# Nanobody substitutions at an aromatic patch of a minor tail protein

A phenylalanine on a surface strand marks this site on a minor tail protein from Desulfobulbaceae. Together with two nearby tryptophans, it forms an aromatic patch bordered by charged residues. The binder was a 115-residue nanobody (VHH).

Target sequence: MLQLTIDHSLLDHLAKMAGAADFQAEAARTSTLRKMRRRIETYIKRRAAKSLRIPQKALEGRFFSTSLEPGADTLRVWIGTWDISPYSIGSPAVYGIPGKSGGVRVGRRLYPGAFLAKIYTTEEKVWIRLHSKHYSPELYPTRHRPGDRGWTEHRGRFPVVRAAVPVDSVIRDVISQDGEILAREFEKVFMQELNYQVNVKGGKA

Starting nanobody: QVQLVESGGALVQPGGSLRLSCAASGFTLSNSFLRWYRQAPGKEREWVAGMFSPNGATSYEDSVKGRFTISRDDARNTVYLQMNSLKPEDTAVYYCNVEGYDDYWGQGTQVTVSS

Computed backbone of the complex, before any changes:
Amino acid sequence: MLQLTIDHSLLDHLAKMAGAADFQAEAARTSTLRKMRRRIETYIKRRAAKSLRIPQKALEGRFFSTSLEPGADTLRVWIGTWDISPYSIGSPAVYGIPGKSGGVRVGRRLYPGAFLAKIYTTEEKVWIRLHSKHYSPELYPTRHRPGDRGWTEHRGRFPVVRAAVPVDSVIRDVISQDGEILAREFEKVFMQELNYQVNVKGGKA
Amino acid sequence: QVQLVESGGALVQPGGSLRLSCAASGFTLSNSFLRWYRQAPGKEREWVAGMFSPNGATSYEDSVKGRFTISRDDARNTVYLQMNSLKPEDTAVYYCNVEGYDDYWGQGTQVTVSS
């Protein structure tokens, strides 16, 4: 799980230099935080989906933020980094000859040696045998998460691992590498909102 | 074993309100990402609302923002979806979901908005 915190104390200085009244600076700051909440989500989804070669829709429902009331000066965004099910990126289909050159295809992703089955679940999933020559931790990440009781660690004659698309490292990389881009976008939006408050909505003091 | 059971769906007139419930068992809600999805006939299942349980931070799909509210009751281990100002396009089967159980879809609860 990732937390992204935005603190904009520098923006108070910029507002004073622009000659904004306190209430204009506060309104611009609050509006900016609200707009940036949405822009951060869109930006990260676009970059992560491109890197993972998945639709942006597959990243819905994992961005959370606090309510922004008038006077708020901090935006916190929590990002769920749990793996994505292959069923979220396309309809899995069997290809090739079972037991030889076959596997499962999901969109542009190939899972050689994989099969579809309802194992320990009420819905069909993409599985591989743990000892398959086609096993790869990149396609079959082992993760401990709420409700995942270690299917990848299950003892038995045929231990199996469920396919998943890991997103944690990609999302961390986007935040780490593109932080300056987001910071510049924040300042740009703030200056636009400040101009609206000072020069369009309200009179100059 | 984890179970999520949705209830509270009904037939309601446009502009009406409903509260959906999702009773959870086999885990506690306090450390989970809680989510509501819906699926209209012939459509893909779509995300509607979510909550990060530890601090109550929420997220909503644009078309329901301001009309729907996700909440929880830890004593009852239940998550709610309060649905106000209902529209015909809100007609769907509603499902609740928890992080780590993306492959579990119960029977859901039917919401029908019609005059």
């Amino acid at each position: 799980m990732l937390q992204l915190t935005i603190d904009h104390s520098l923006l108070d200085h910029l507002a004073k230099m622009a000659g904004a009244a306190d209430f204009q600076a506060e309104a611009a700051r609050t509006s900016t935080l609200r707009k940036m909440r949405r822009r951060i989500e869109t930006y990260i989804k676009r970059r992560a989906a491109k890197s993972l070669r998945i639709p942006q829709k597959a990243l819905e429902g994992r961005f959370f933020s606090t309510s922004l009331e008038p006077g708020a000066d901090t935006l916190r965004v929590w990002i769920g980094t749990w793996d994505i099910s292959p069923y979220s990126i396309g309809s899995p289909a069997v290809y090739g000859i079972p037991g030889k050159s076959g596997g499962v295809r999901v969109g542009r992703r190939l899972y050689p040696g994989a099969f579809l089955a309802k194992i320990y679940t009420t819905e069909e999933k993409v599985w591989i045998r743990l000892h398959s020559k086609h096993y790869s931790p990149e396609l079959y990440p082992t993760r401990h998460r709420p409700g995942d009781r270690g299917w990848t660690e299950h003892r038995g004659r045929f231990p199996v691992v469920r396919a998943a698309v890991p997103v944690d490292s990609v999302i961390r990389d986007v935040i780490s590498q593109d932080g300056e881009i987001l910071a510049r976008e924040f300042e740009k939006v703030f200056m636009q909102e400040l101009n609206y408050q000072v020069n369009v909505k309200g009179g100059k003091a | 074993q984890v179970q999520l059971v949705e209830s509270g769906g009904a037939l309601v007139q446009p502009g009406g309100s409903l509260r959906l419930s999702c009773a959870a068992s086999g885990f506690t809600l306090s450390n989970s990402f809680l989510r509501w999805y819906r699926q209209a006939p012939g459509k893909e299942r779509e995300w509607v609302a979510g909550m990060f349980s530890p601090n109550g931070a929420t997220s909503y799909e644009d078309s329901v923002k301001g009309r729907f509210t996700i909440s929880r009751d830890d004593a009852r281990n239940t998550v709610y979806l309060q649905m106000n100002s209902l529209k015909p396009e809100d007609t769907a089967v509603y499902y609740c979901n928890v992080e780590g159980y993306d492959d579990y879809w119960g029977q859901g609860t039917q919401v029908t908005v019609s005059s």

All structures and outcomes described here were computed, and none was measured in an experiment. Residues are numbered sequentially along each chain, without an antibody numbering scheme.

Initially, the binder's Phe33, Phe52, Ala57 and Ser59 surrounded target Phe64, with the two phenylalanines also reaching target Trp82 and Trp78, respectively. All substitutions were in the binder, and each variant was built on and compared with the baseline, the best design up to that point.

## The aromatic patch and its rim

A57H ranked far lower than the starting design. The small CDR2 residue Ala57 had nestled against target Phe64, Ser65 and Trp78, whereas the histidine variant could not be placed reliably on the target. An imidazole ring was probably too bulky for a space that suited a methyl group.

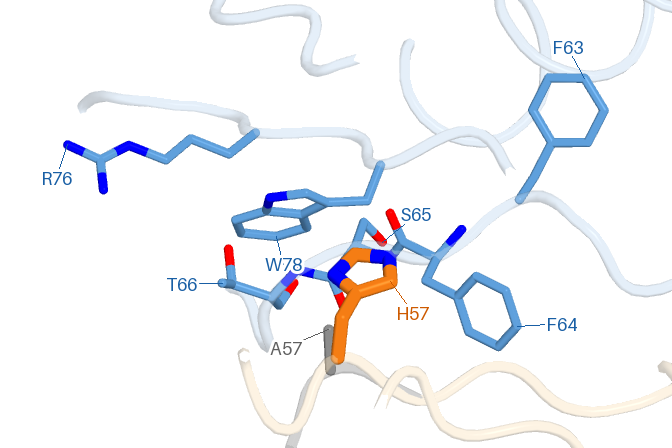
A57H overlaid on the earlier pose near target Phe64, Ser65 and Trp78, with the old side chain gray, the new one orange and target residues blue. Each close-up shows one of several predicted models, with close polar atoms joined by dashes; the text follows the consensus of the predictions, so the two can differ.

With N31W/D102N, predicted affinity fell. Asn31 in CDR1 had made no stable contact, and Asp102 in CDR3 had only grazed target Trp82 and Asp83. The variant had no dependable pose, so the cost could have come from the added bulk, the lost charge or both.

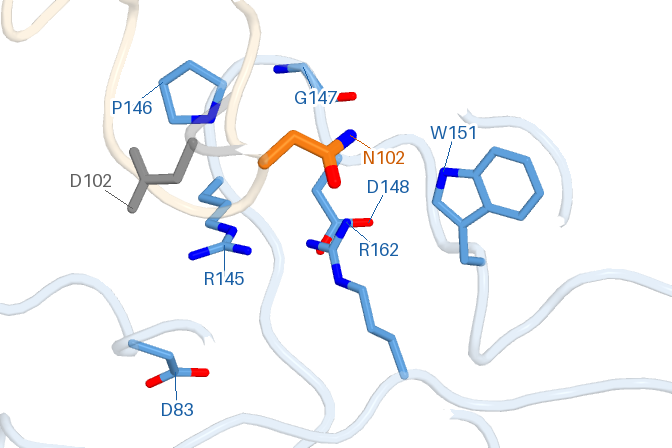
D102N overlaid on the earlier pose near target Asp83, Arg145 and Arg162.

Computed binding also went down with G50F/G100D, and the binding mode became uncertain. Gly50 in CDR2 had lain just within reach of target Phe64, and Gly100 in CDR3 of target Arg145. Either glycine might have provided clearance or backbone freedom that a larger residue would take away.

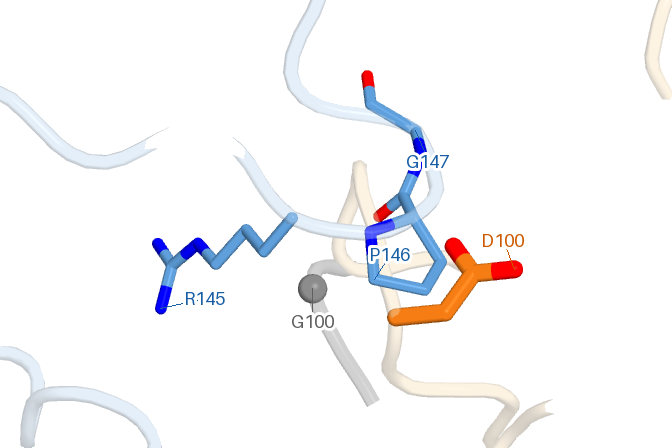
G100D overlaid on the earlier pose beside target Arg145, Pro146 and Gly147.

## CDR2 along the target strands

N55L left predicted affinity essentially unchanged. Leucine rested on target Trp78 as asparagine had, so a more hydrophobic side chain of similar size offered no evident advantage.

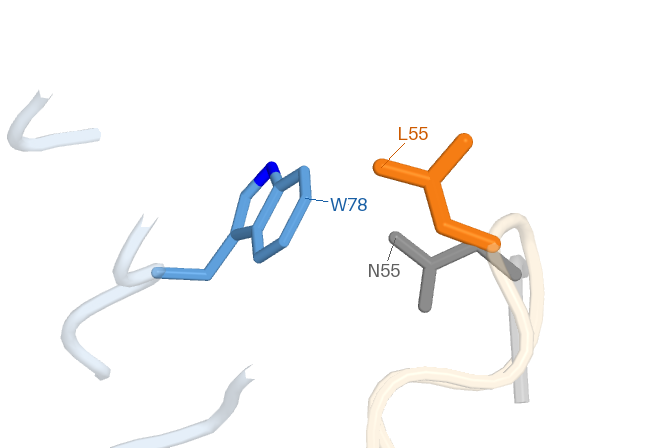
N55L beside target Trp78.

S59G ranked lower. Ser59 had formed a hydrogen bond to the backbone of target Phe63 and leaned against Phe64. Glycine lacks a side chain for either role, and no reliable pose was obtained.

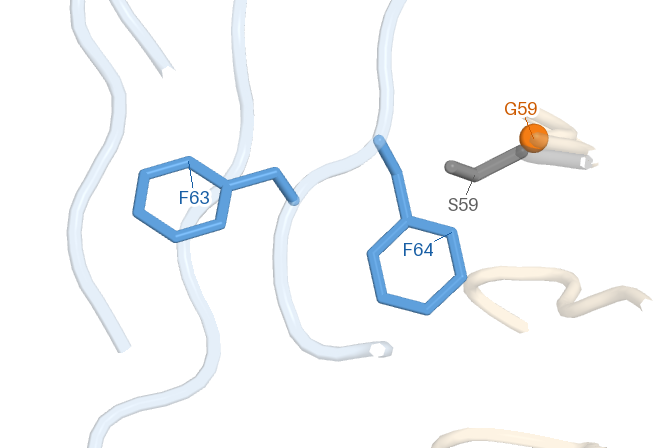
S59G overlaid on the earlier pose near target Phe63 and Phe64.

S59A ranked about level with the baseline. Alanine lost the hydrogen bond but kept the contact with target Phe64, although in a different pose. The hydroxyl therefore seemed dispensable, and glycine may have suffered from lost packing or excess flexibility. The starting design remained the baseline.

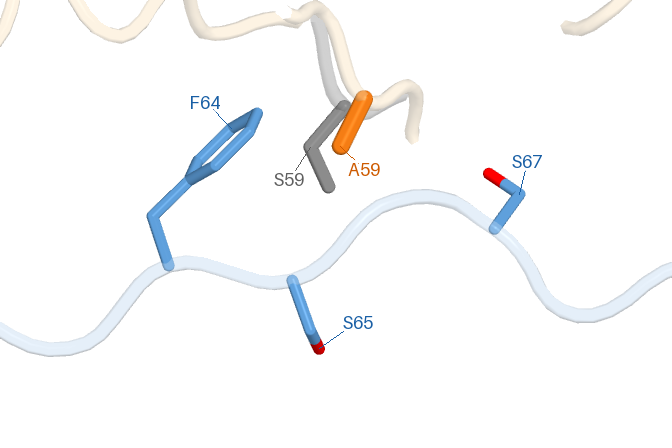
S59A near target Phe64, Ser65 and Ser67, with the old binder overlaid on the new pose.

## The CDR loops around the patch

Predicted affinity rose sharply with T58L/Y101R. Thr58 in CDR2 had only brushed target Phe64 and Ser65, whereas Leu58 formed a backbone-to-backbone hydrogen bond with Ser65. In CDR3, Tyr101 had skimmed target Pro146 and Asp148, and Arg101 made a salt bridge with Asp148 despite lying near the like charges of target Arg143 and Arg145. Framework Arg45 also gained a salt bridge with target Glu123. The binder may have seated better overall, but neither substitution could be credited alone. Both entered the baseline.

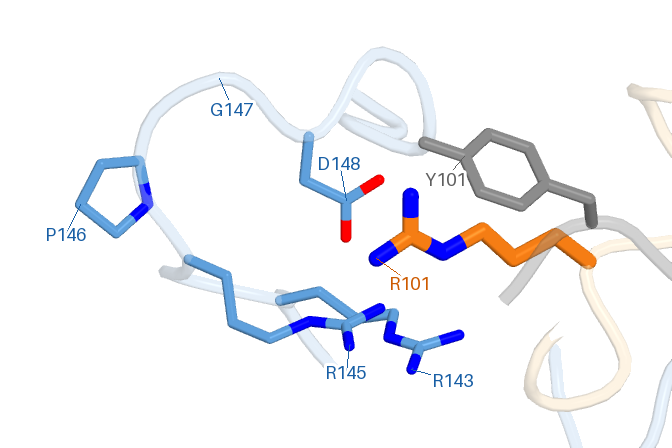
Y101R near target Arg143, Arg145 and Asp148.

N55M sent computed binding steeply down. Asn55 had rested on target Trp78, and the methionine variant had no trustworthy pose. Leucine had been tolerated on the earlier baseline, so methionine's length or flexibility was a likelier cause than its hydrophobicity.

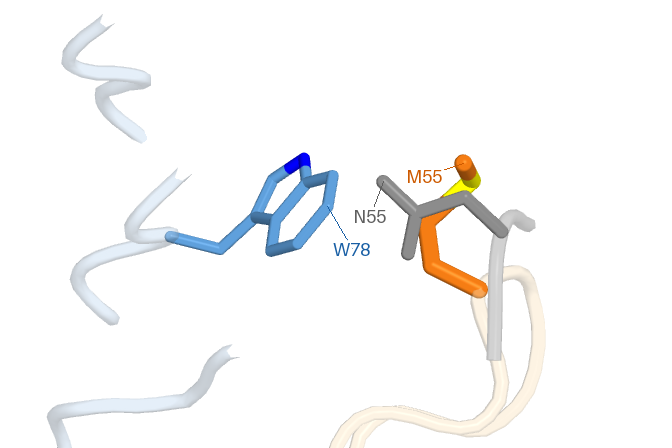
N55M beside target Trp78.

R35S/E99L ranked far lower as well. Arg35 in CDR1 had lain against target Trp82, while Glu99 in CDR3 had made only glancing contact with Trp82 and Arg145. The variant could not be positioned with confidence. Losing the long arginine beside the indole ring, or the acid near a basic target loop, could each have contributed.

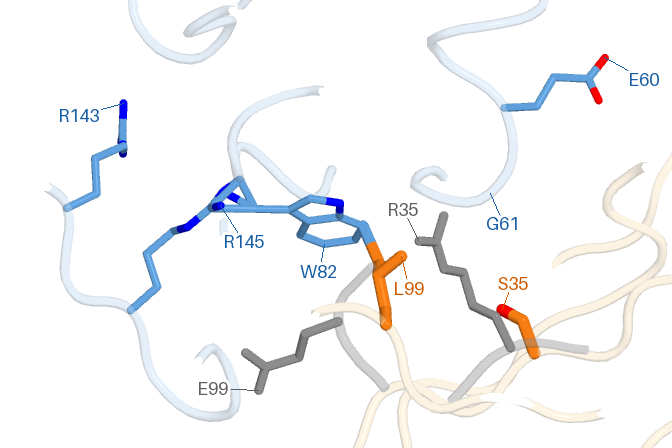
R35S/E99L near target Glu60, Trp82, Arg143 and Arg145.

L58Y raised predicted affinity and became the baseline. Tyr58 preserved the backbone hydrogen bond with target Ser65, packed against Thr66, and formed hydrogen bonds with Ser67, including one to its backbone. A ring tipped with a hydroxyl appeared to suit this polar loop better than leucine did.

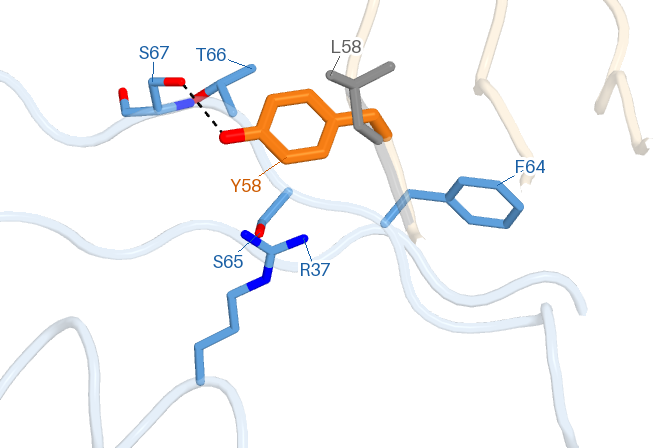
L58Y alongside target Ser65, Thr66 and Ser67.

Computed binding went up again with S53T, which was carried forward. Neither residue at this CDR2 position touched the target consistently, and binder Asp102 lost a hydrogen bond with target Ser85 and a salt bridge with Lys125. The contacts did not explain the gain.

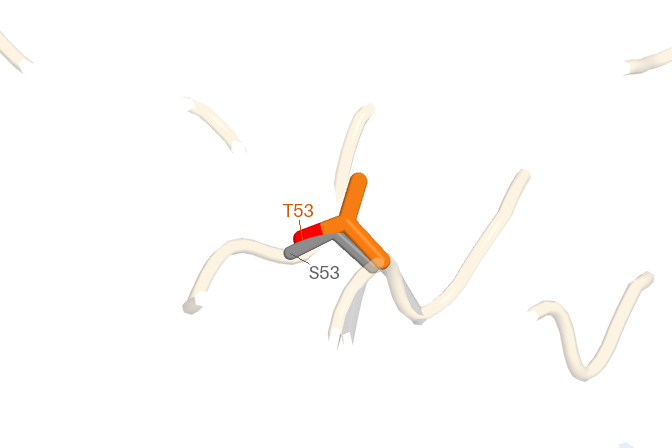
S53T, with no target residue close enough to be drawn.

## CDR3 and the CDR2 aromatics

E99I caused a large fall in predicted affinity. In this baseline, Glu99 packed against target Trp82 and formed a salt bridge with Arg149, whereas isoleucine only grazed Trp82. The pose shifted, and binder Arg35, Arg45 and Trp47 lost contacts with target Trp82, Glu123 and Glu60, respectively. New contacts from binder Asn31 and Gly100 to target Trp82, and from Phe33 to Arg62, did not compensate. The glutamate probably helped to hold the binder in register.

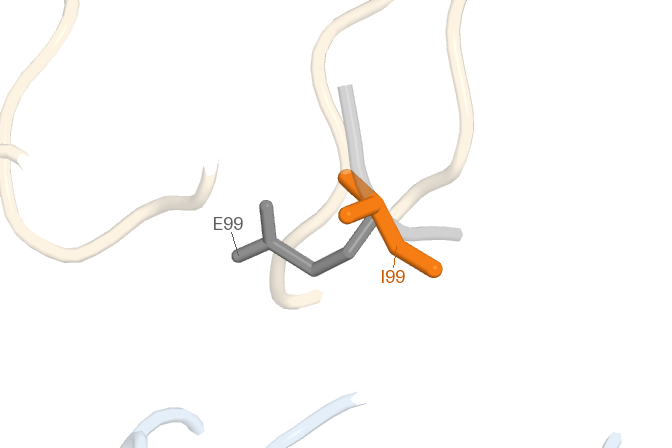
E99I with the old binder overlaid on the new pose and no target residue close enough to be drawn.

Y104Q made little difference to the ranking and was not retained. Tyrosine's packing against target Thr122 gave way to a hydrogen bond from glutamine to the backbone of target Tyr120, apparently an even exchange.

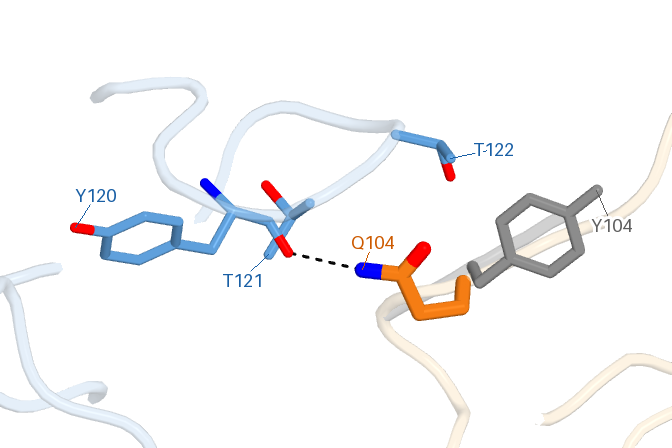
Y104Q near target Tyr120, Thr121 and Thr122.

For G100Q, computed binding went down markedly. Gly100 had lightly touched target Arg149 and Gly150, but glutamine found no lasting partner. The loss came despite a salt bridge from binder Glu44 to target Lys57 and a hydrogen bond from Ser59 to target Arg37. CDR3 may have needed glycine's compactness or backbone freedom.

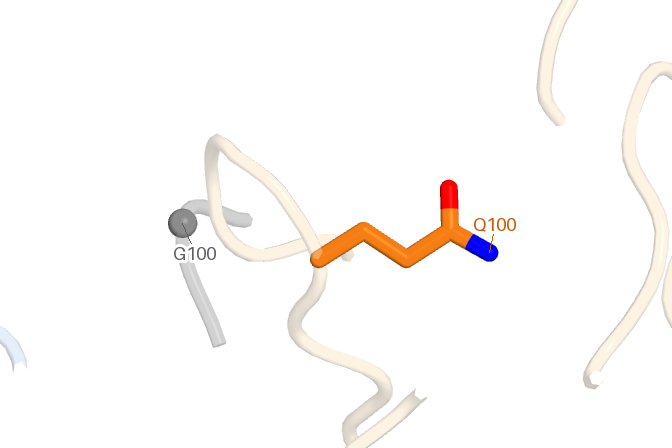
G100Q with the old binder overlaid on the new pose and no target residue close enough to be drawn.

Y58L/G100E ranked lower. Leu58 kept the backbone bond with target Ser65 but gave up the contacts with Thr66 and Ser67. Glu100 only brushed target Trp82, while binder Arg101 gained a backbone hydrogen bond with target Arg162. Earlier single substitutions had favored both Tyr58 and Gly100, so each change may have carried a cost.

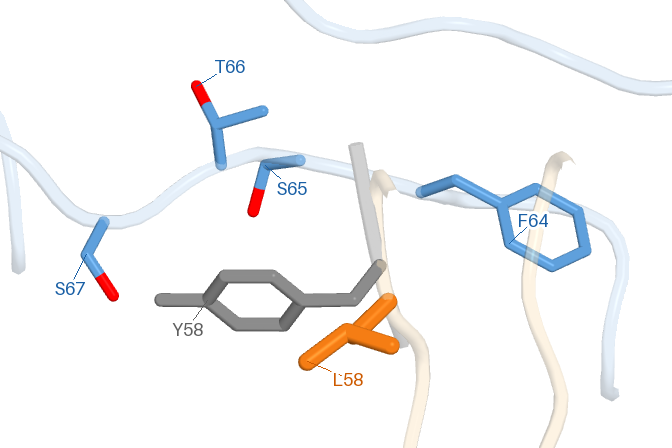
Y58L alongside target Ser65, Thr66 and Ser67.

Predicted affinity held steady with F52Y, and the baseline stood. Both rings packed against target Phe64 and Trp78, and the added hydroxyl found no partner.

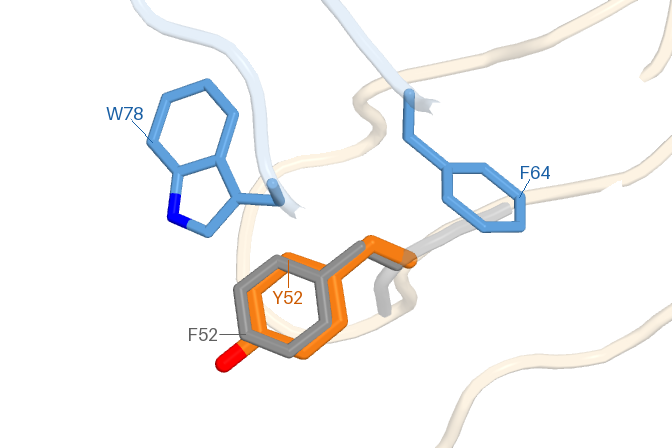
F52Y against target Phe64 and Trp78.

## The resulting interface

The best design, S53T/T58Y/Y101R, ranked far higher than the starting nanobody and had a confidently predicted interface.

Its sequence was: QVQLVESGGALVQPGGSLRLSCAASGFTLSNSFLRWYRQAPGKEREWVAGMFTPNGAYSYEDSVKGRFTISRDDARNTVYLQMNSLKPEDTAVYYCNVEGRDDYWGQGTQVTVSS

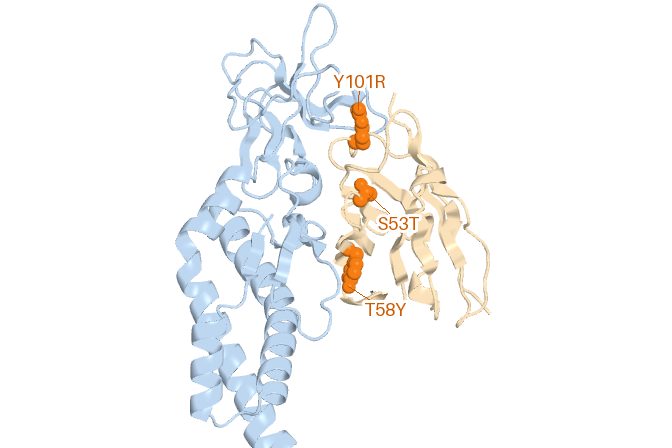
The whole final complex, with the target pale blue, the binder pale orange and side chains differing from the start shown as orange spheres.

The predictions favored covering target Phe64 and Trp78 with aromatic and small side chains: Phe33, phenylalanine or tyrosine at 52, alanine at 57, serine or alanine at 59, and asparagine (or, on the starting design, leucine) at 55. They preferred tyrosine at binder position 58, where it engaged target Ser65 through Ser67, and threonine at 53 for unclear reasons. Arg101 arrived in a favorable pair, but its salt bridge was absent from the final model.

Around the patch, the best design placed Arg35 and Glu99 against target Trp82. Binder acids Asp62, Glu99 and Asp103 met target Arg38, Arg149 and Arg162, respectively, while binder Arg45 and Trp105 engaged target Glu123. The predictions argued against bulk at binder position 57, methionine at 55, glycine at 59, a hydrophobic replacement for Glu99, and adding a side chain at Gly100.